A nanobody against a Nif11 domain-containing protein

The target is a Nif11 domain-containing protein from Spirochaetota, and the sequence used here may be just one domain of it. Its binding site is largely helical, with aromatic and aliphatic side chains lying among polar ones. The binder is a nanobody, numbered sequentially along its chain rather than by an antibody scheme. Every structure and every effect on binding described here is computed, not measured.

Target sequence: MNNAKDFITKIQTDSSFRISLYEYDKKNDLFDFLKESGYSFTEIELENTLNQMLTRCQYQEIGEQLETIKIWWNMLLM

Starting nanobody: QVQLAESGGGLVQPGGSLRLSCSASGGNFLLMTVGWYRQAPGKQRELVASIGGFLDSTTNYADSVKGRFTISRDNVEKRVYLEMNNLKPEDTAVYYCNAELRGVDYWGQGTQVTVSS

Folding the sequences together gives this model.
């Protein structure tokens, strides 16, 4: 049972997992994949977690990664 | 389908500077590895500089341009830049913008850079 922070951390640390996300254009399809992969969180939980992590971030490189994840998420269709 | 358009090429004296720009349309620019290649007459196309996509902030430079050229990207405006300083005659070539995702390459039309006294 992996939460939104676990998902974001996995994107940051696992390049194979990150690349597996490239094929998804729609949030619904991505959420189906995430559920199958053991993740359980809502879009609101993801957005809140990203914002919290950005607020707490002490390194410019990590902040840029988190902003990039936020941009990517907002590009996906419903 | 990604379309790439280069600009900023031209004639410059040795020691001069140029800034190449490439605009991308279509496709998923955020996820792509983007960069610049060059081809001089009679030579094979060679990598000049690249910068990774998504969370890959890694830059790569040909040894011949390290310290003189800087690659950067703008994910919001879908642009990639090559700042070229201290230009030398051996930098003379057609410069091509490149974008790559999952083994598929896209190329611009090329822009001529000529370094001559």
């Amino acid at each position: 049972m992996n939460n939104a922070k676990d998902f974001i951390t996995k994107i940051q640390t696992d390049s194979s997992f990150r690349i597996s996300l490239y094929e998804y254009d729609k949030k619904n399809d991505l959420f189906d994949f995430l559920k199958e992969s053991g993740y359980s969180f809502t879009e609101i939980e993801l957005e809140n977690t990203l914002n919290q992590m950005l607020t707490r971030c002490q390194y410019q490189e990590i902040g840029e990664q988190l902003e990039t994840i936020k941009i990517w998420w907002n590009m996906l269709l419903m | 389908q990604v379309q790439l358009a280069e600009s900023g090429g031209g004639l410059v004296q040795p020691g001069g500077s140029l800034r190449l720009s490439c605009s991308a349309s279509g496709g998923n620019f955020l996820l792509m590895t983007v960069g610049w290649y060059r081809q001089a007459p009679g030579k094979q196309r060679e990598l000049v500089a690249s910068i990774g996509g998504f969370l890959d902030s890694t830059t790569n430079y040909a040894d011949s341009v390290k310290g003189r050229f800087t690659i950067s990207r703008d994910n919001v405006e879908k642009r990639v830049y090559l700042e070229m300083n201290n230009l030398k005659p051996e930098d003379t070539a057609v410069y091509y913008c490149n974008a790559e995702l999952r083994g598929v390459d896209y190329w611009g039309q090329g822009t001529q850079v000529t370094v001559s006294s």

At the outset, the nanobody's CDR2 places Phe54 and Leu55 against a patch formed by target Ile11, Arg18, Tyr22, Gln65, Thr68, Ile69 and Trp72. From CDR1, Leu30 lies on target Thr68, Ile71, Trp72 and Met75, while Leu31 meets target Tyr22, as does Leu101 of CDR3. Mutations always refer to the nanobody. Each is made in the working design, meaning the best one so far, and judged against it.

Design 1. The mutation p.Phe54Tyr adds a hydroxyl to the CDR2 ring that contacts target Ile11, Arg18, Tyr22, Thr68, Ile69 and Trp72. The design scores far below the starting nanobody, and the model cannot place it reliably on the target. There are no new contacts to inspect, but a hydroxyl pushed into a mostly nonpolar patch would need both room and a hydrogen-bond partner, and it may find neither.

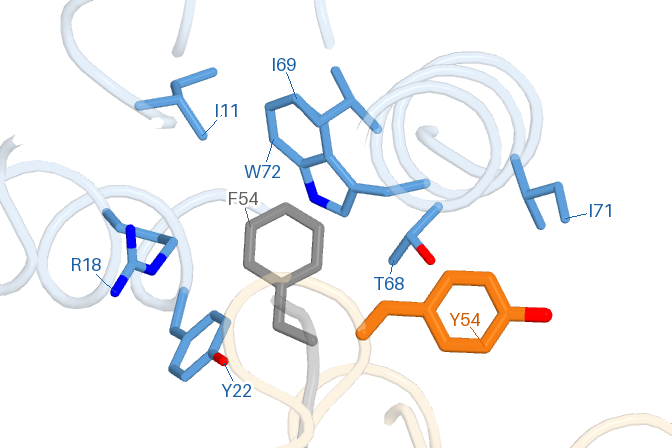
The p.Phe54Tyr site, with the old side chain in gray, the new one in orange and target residues, including Ile11, Tyr22 and Trp72, in blue. Only one of the repeated predictions is pictured each time, with dashes for its possible hydrogen bonds; the text follows the consensus of the predictions, so the two can differ.

Design 2. Next door, p.Leu55Tyr puts an aromatic ring in place of the leucine touching target Ile11, Arg18, Gln65, Thr68 and Ile69. The modelled interface deteriorates sharply, leaving no trustworthy binding arrangement. Tyrosine is longer and flatter than leucine, and probably cannot fit the same space between these side chains.

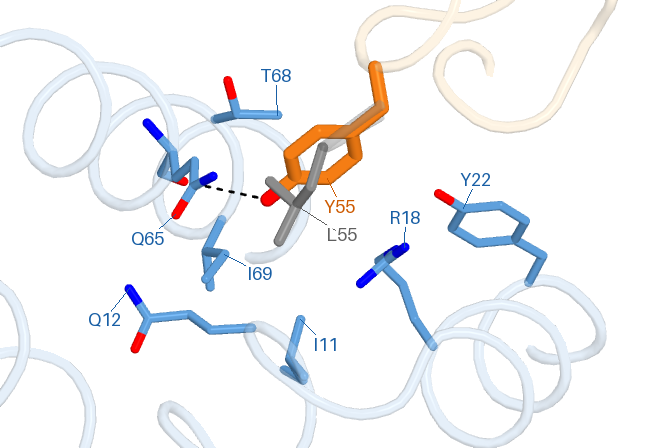
Mutation p.Leu55Tyr with target Ile11, Arg18, Gln65, Thr68 and Ile69.

Design 3. In CDR1, p.Leu31Arg replaces a leucine resting on target Tyr22 with a long, positively charged side chain. This scores well below the working design, and its position on the target is uncertain. Arginine can stack on aromatic rings, but here the likely cost is trading a compact nonpolar contact for a flexible group that prefers to stay hydrated.

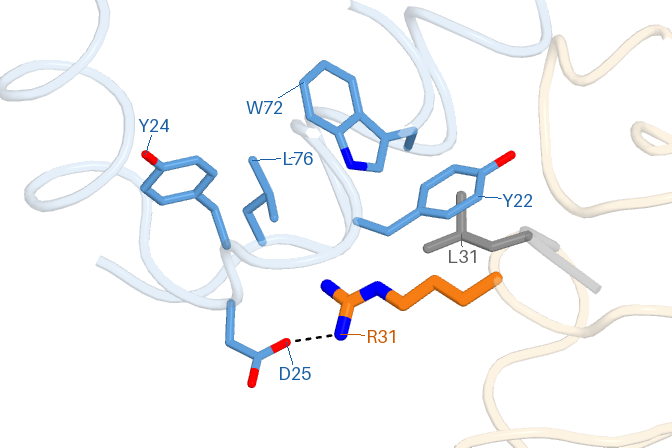
Mutation p.Leu31Arg with target Tyr22, Tyr24, Asp25 and Trp72.

Design 4. With p.Phe54Trp, the phenyl ring lying among target Ile11, Tyr22, Ile69, Trp72 and their neighbours becomes a larger indole. The result is a steep deterioration of the modelled interface, with no dependable docking. The side chain is still aromatic, so its size or shape is the more plausible problem.

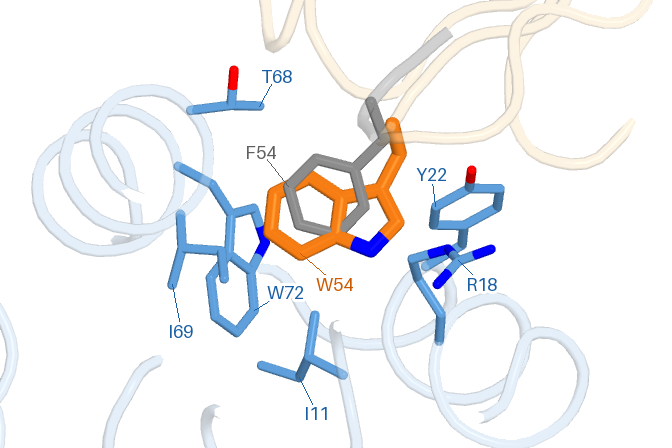
Mutation p.Phe54Trp with target Ile11, Arg18, Tyr22, Ile69 and Trp72.

Design 5. The mutation p.Leu55Asn keeps roughly the branched outline of the leucine that meets target Ile11 and Ile69, but makes its tip polar. It scores far below the working design, and the prediction does not settle on a complex. An amide gives up favourable contacts with water when buried, and the two isoleucine side chains could offer no hydrogen bonds in return.

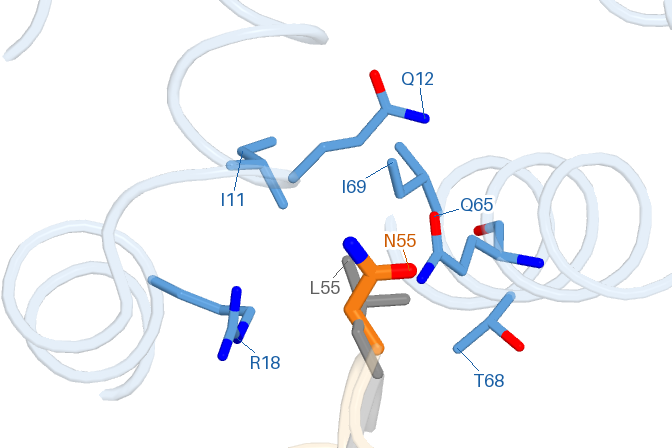
Mutation p.Leu55Asn with target Ile11, Gln12, Arg18, Gln65 and Ile69.

Design 6. At the same position, p.Leu55Pro swaps the side chain that reaches target Ile11, Arg18 and the Gln65 to Ile69 stretch for a ring closed onto the backbone. The modelled interface deteriorates severely, and no binding mode is well supported. Proline is nonpolar, but it has less reach than leucine and could also distort CDR2 right beside Phe54.

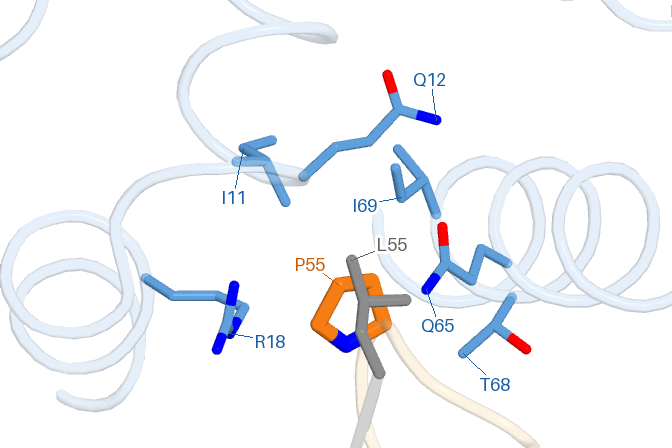
Mutation p.Leu55Pro with target Ile11, Arg18, Gln65, Thr68 and Ile69.

Design 7. Back in CDR1, p.Leu30Ala cuts the leucine lying across target Thr68, Ile71, Trp72 and Met75 down to a methyl group. The modelled interface improves, and this becomes the working design. Ala30 itself touches only target Trp72, but the nanobody's Leu31 now reaches that tryptophan too, and its framework residues Asn75 and Val76 meet target Ile71. The leucine may have been propping the two surfaces apart, so that removing its bulk lets other residues settle against the helix. A residue that touches a lot of the target is not necessarily helping.

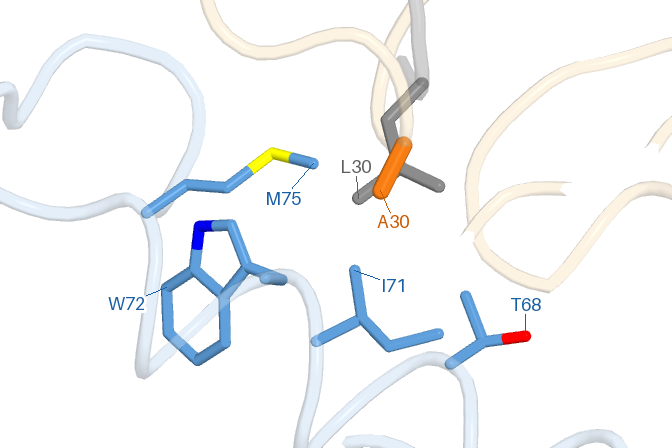
Mutation p.Leu30Ala with target Thr68, Ile71, Trp72 and Met75.

Design 8. With Ala30 in place, p.Leu55Gln alters a leucine that now contacts target Gln12 as well as Ile11, Arg18, Gln65, Thr68 and Ile69. The design falls far below the working design and cannot be positioned with any certainty. Glutamine reaches further than asparagine and has potential polar partners nearby, yet these apparently do not make up for the lost hydrophobic contact.

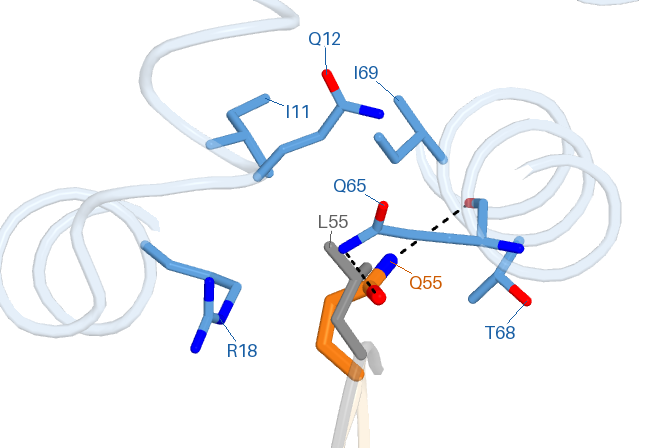
Mutation p.Leu55Gln with target Ile11, Gln12, Arg18, Gln65 and Ile69.

Design 9. The mutation p.Gly53Lys adds a long, basic side chain to CDR2, where the glycine only grazes target Tyr22. It scores above the working design and is carried forward alongside Ala30. Lys53 lies against Tyr22, and over in CDR3 the nanobody's Arg102 gains a salt bridge to target Asp25. The methylene groups of lysine can cover an aromatic ring while its charged end stays in water, which may be what happens here. The salt bridge is an indirect gain, perhaps from a small shift in how the nanobody sits.

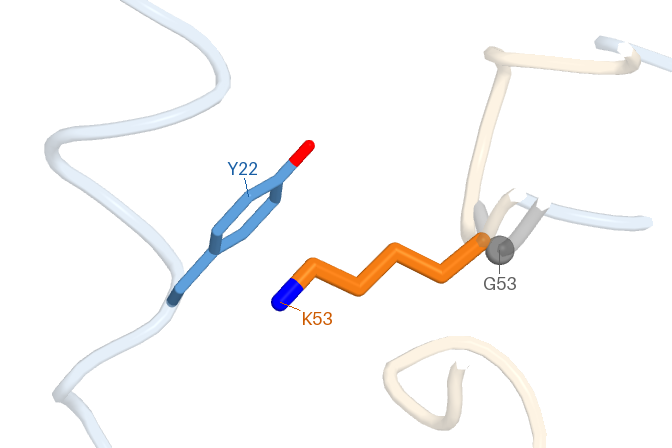
Mutation p.Gly53Lys with target Tyr22.

Design 10. In p.Leu31Ile, the CDR1 leucine now touching target Tyr22 and Trp72 is exchanged for its beta-branched isomer. The modelled interface improves, so the working design now carries Ala30, Ile31 and Lys53. Ile31 keeps the contact with Tyr22 but loses that with Trp72, while the nanobody's Arg102 comes to rest against target Glu23. These contacts do not clearly explain the gain. Branching close to the backbone may steady the loop while preserving the nonpolar character that arginine lacked.

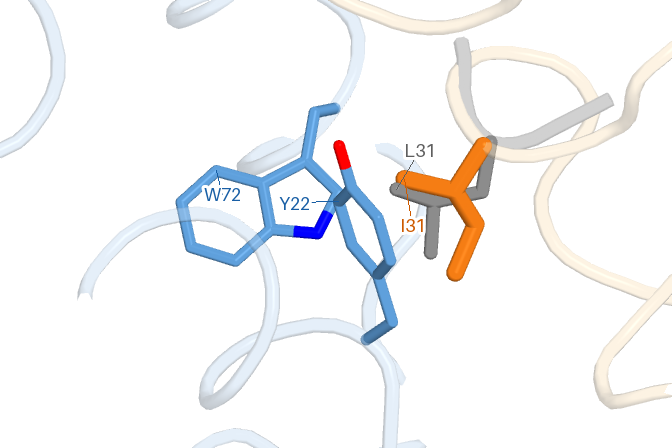
Mutation p.Leu31Ile with target Tyr22 and Trp72.

Design 11. The mutation p.Phe54Met substitutes a flexible thioether chain for the ring that still contacts target Ile11, Arg18, Tyr22, Thr68, Ile69 and Trp72. A large deterioration of the modelled interface follows. Met54 lies on target Thr68, Ile71, Trp72 and Met75, away from Ile11, Arg18 and Tyr22. The nanobody's Leu55 gains target Ile69 but loses Ile11, and its Asn28 loses target Trp72. The loop appears to slide out of place, suggesting that hydrophobicity without the rigid ring is not enough to hold it.

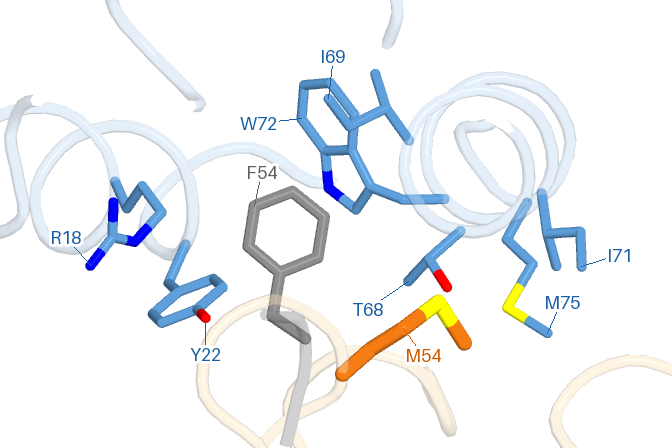
Mutation p.Phe54Met with target Tyr22, Thr68, Ile71, Trp72 and Met75.

Design 12. Here p.Phe54Trp is tried in the background of Ala30, Ile31 and Lys53, enlarging the ring that sits between target Ile11, Tyr22, Ile69 and Trp72. It scores far below the working design, although this time the contacts can be read. Trp54 keeps most of the phenylalanine's partners and adds target Leu21, but loses Ile69. The nanobody's Asp56 forms a salt bridge with target Arg18, while its Arg102 leaves target Glu23. The indole probably seats differently from the phenyl ring, and the new salt bridge does not rescue the design.

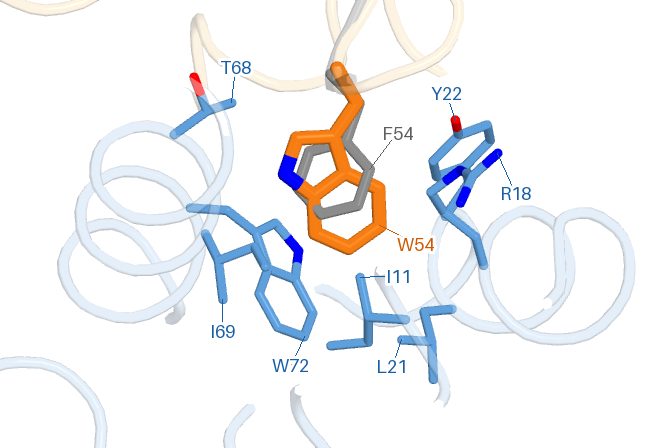
Mutation p.Phe54Trp with target Ile11, Arg18, Leu21, Tyr22, Ile69 and Trp72.

Design 13. With p.Leu55Thr, a short side chain bearing a hydroxyl replaces the leucine, which at this stage touches target Ile11, Arg18, Gln65 and Thr68. The modelled interface deteriorates greatly, and the placement of the nanobody becomes unreliable. Threonine presumably offers too little reach and too little nonpolar surface to fill the leucine's space.

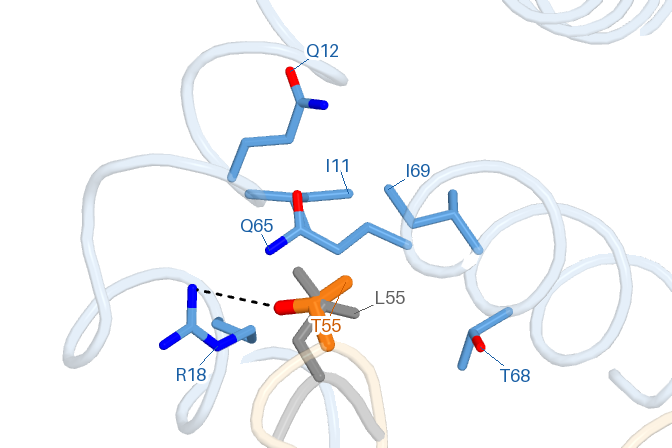
Mutation p.Leu55Thr with target Ile11, Arg18, Gln65 and Thr68.

Design 14. The mutation p.Phe54Tyr is now made in the current working design, where the phenyl ring has the same target partners as at the start, among them Arg18, Tyr22, Ile69 and Trp72. The design scores far lower, with no credible complex. Seeing this in both backgrounds supports the idea that the site has no place for a hydroxyl at the tip of the ring.

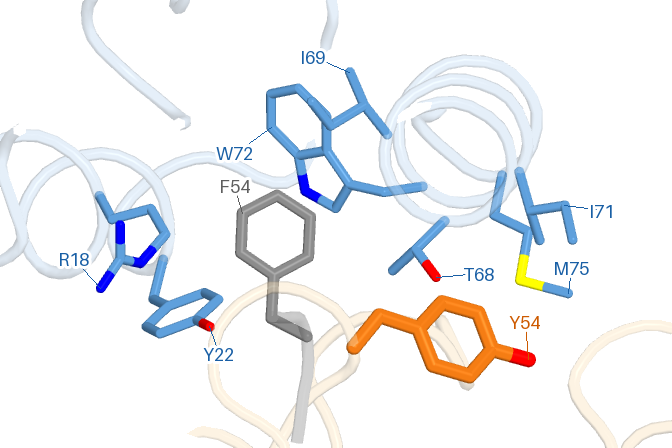
Mutation p.Phe54Tyr with target Arg18, Tyr22, Thr68, Ile69 and Trp72.

Design 15. In CDR1, p.Ala30Tyr puts a large aromatic side chain where a methyl group touches target Trp72. The modelled interface deteriorates markedly, and the model finds no convincing way to dock the nanobody. Since alanine outperforms both leucine and tyrosine here, the simplest reading is that bulk at position 30 obstructs a close approach to the helix.

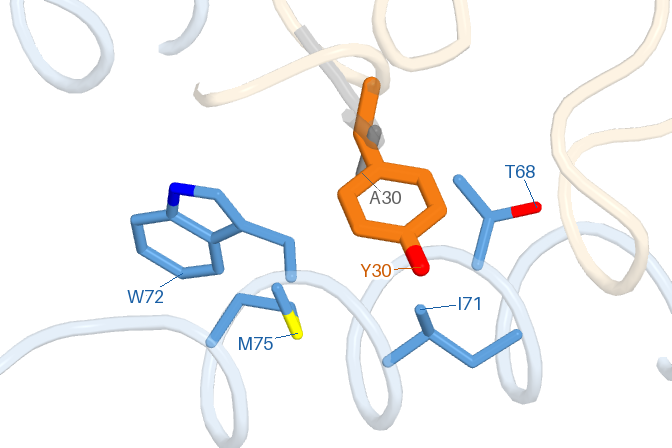
Mutation p.Ala30Tyr with target Thr68, Ile71, Trp72 and Met75.

Design 16. The mutation p.Phe54Ile places a shorter, branched aliphatic group where the ring spans from target Ile11, Arg18 and Tyr22 to Thr68, Ile69 and Trp72. This scores far below the working design. Ile54 touches only target Thr68, Ile71 and Trp72, a displacement much like that of methionine. The nanobody's Leu55 moves onto target Tyr22 and makes a backbone hydrogen bond to it, and Ala30 gains target Met75. Meanwhile, the nanobody's Asn28 loses its hydrogen bond to the backbone of target Trp72 and its contacts with Trp72 and Met75. The phenyl ring thus seems to set the register for CDR1 as well as CDR2.

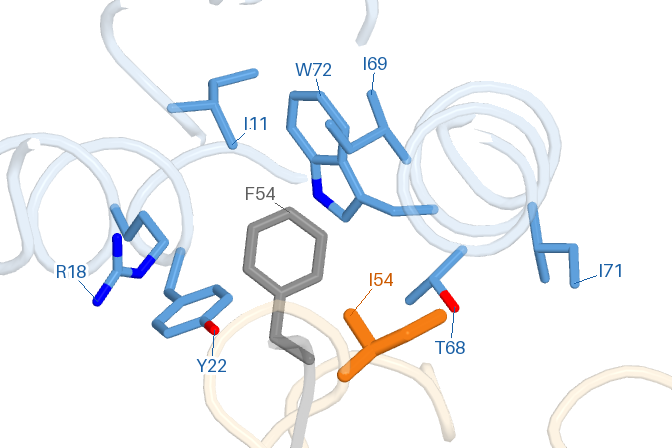
Mutation p.Phe54Ile with target Ile11, Tyr22, Thr68, Ile71 and Trp72.

Design 17. Made in the current background, p.Leu55Asn puts an amide in place of the leucine tip that meets target Ile11, Arg18, Gln65 and Thr68. The modelled interface deteriorates heavily, and the nanobody's position is left unresolved. The mutations gathered elsewhere do not appear to relax the need for a nonpolar side chain of leucine's shape.

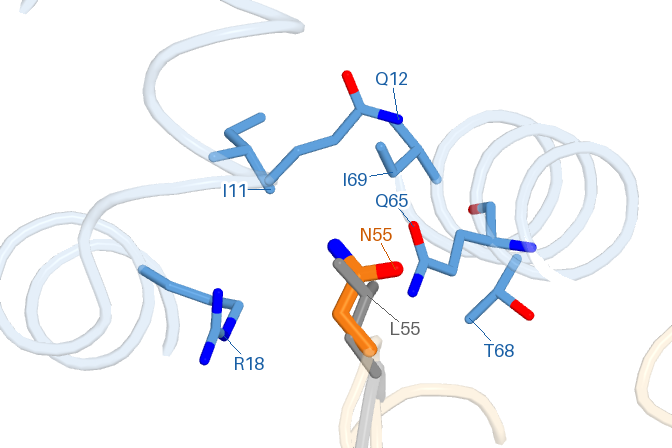
Mutation p.Leu55Asn with target Ile11, Arg18, Gln65 and Thr68.

The best design overall is design 10, which combines p.Leu30Ala, p.Leu31Ile and p.Gly53Lys. It scores far above the starting nanobody, and its interface is predicted with confidence.

Final nanobody: QVQLAESGGGLVQPGGSLRLSCSASGGNFAIMTVGWYRQAPGKQRELVASIGKFLDSTTNYADSVKGRFTISRDNVEKRVYLEMNNLKPEDTAVYYCNAELRGVDYWGQGTQVTVSS

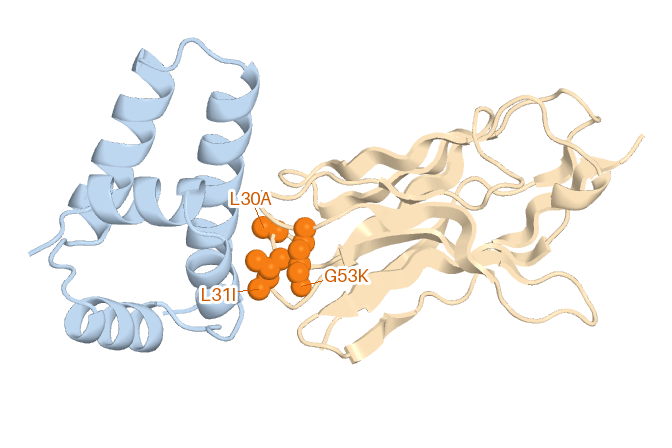
The final complex, with the target in pale blue, the nanobody in pale orange and the side chains that differ from the start as orange spheres.

What the predictions favor against this target is, above all, a closely fitted hydrophobic pair in CDR2. Position 54 calls for phenylalanine, spanning target Ile11, Arg18, Tyr22, Thr68, Ile69 and Trp72, and position 55 for leucine, against target Ile11, Arg18, Gln65 and Thr68. Around that core, they favor a small residue at position 30 beside target Trp72, with isoleucine at 31 and lysine at 53 covering target Tyr22.

The rim of the modelled interface adds further contacts, though these positions were not themselves mutated. The nanobody's Asn28 hydrogen-bonds to the backbone of target Trp72 and, with Phe29 and Lys78, touches target Met75, while framework Asn75 meets target Ile71. On the other side, the nanobody's Arg102 hydrogen-bonds to the backbone of target Tyr22, lies against Glu23 and pairs with Asp25.

The changes to avoid, by these predictions, are a larger, hydroxylated or non-aromatic side chain at 54, a polar residue, tyrosine or proline at 55, bulk at 30 and arginine at 31. The predicted gains come from leaving the central pair intact and adjusting the residues around it.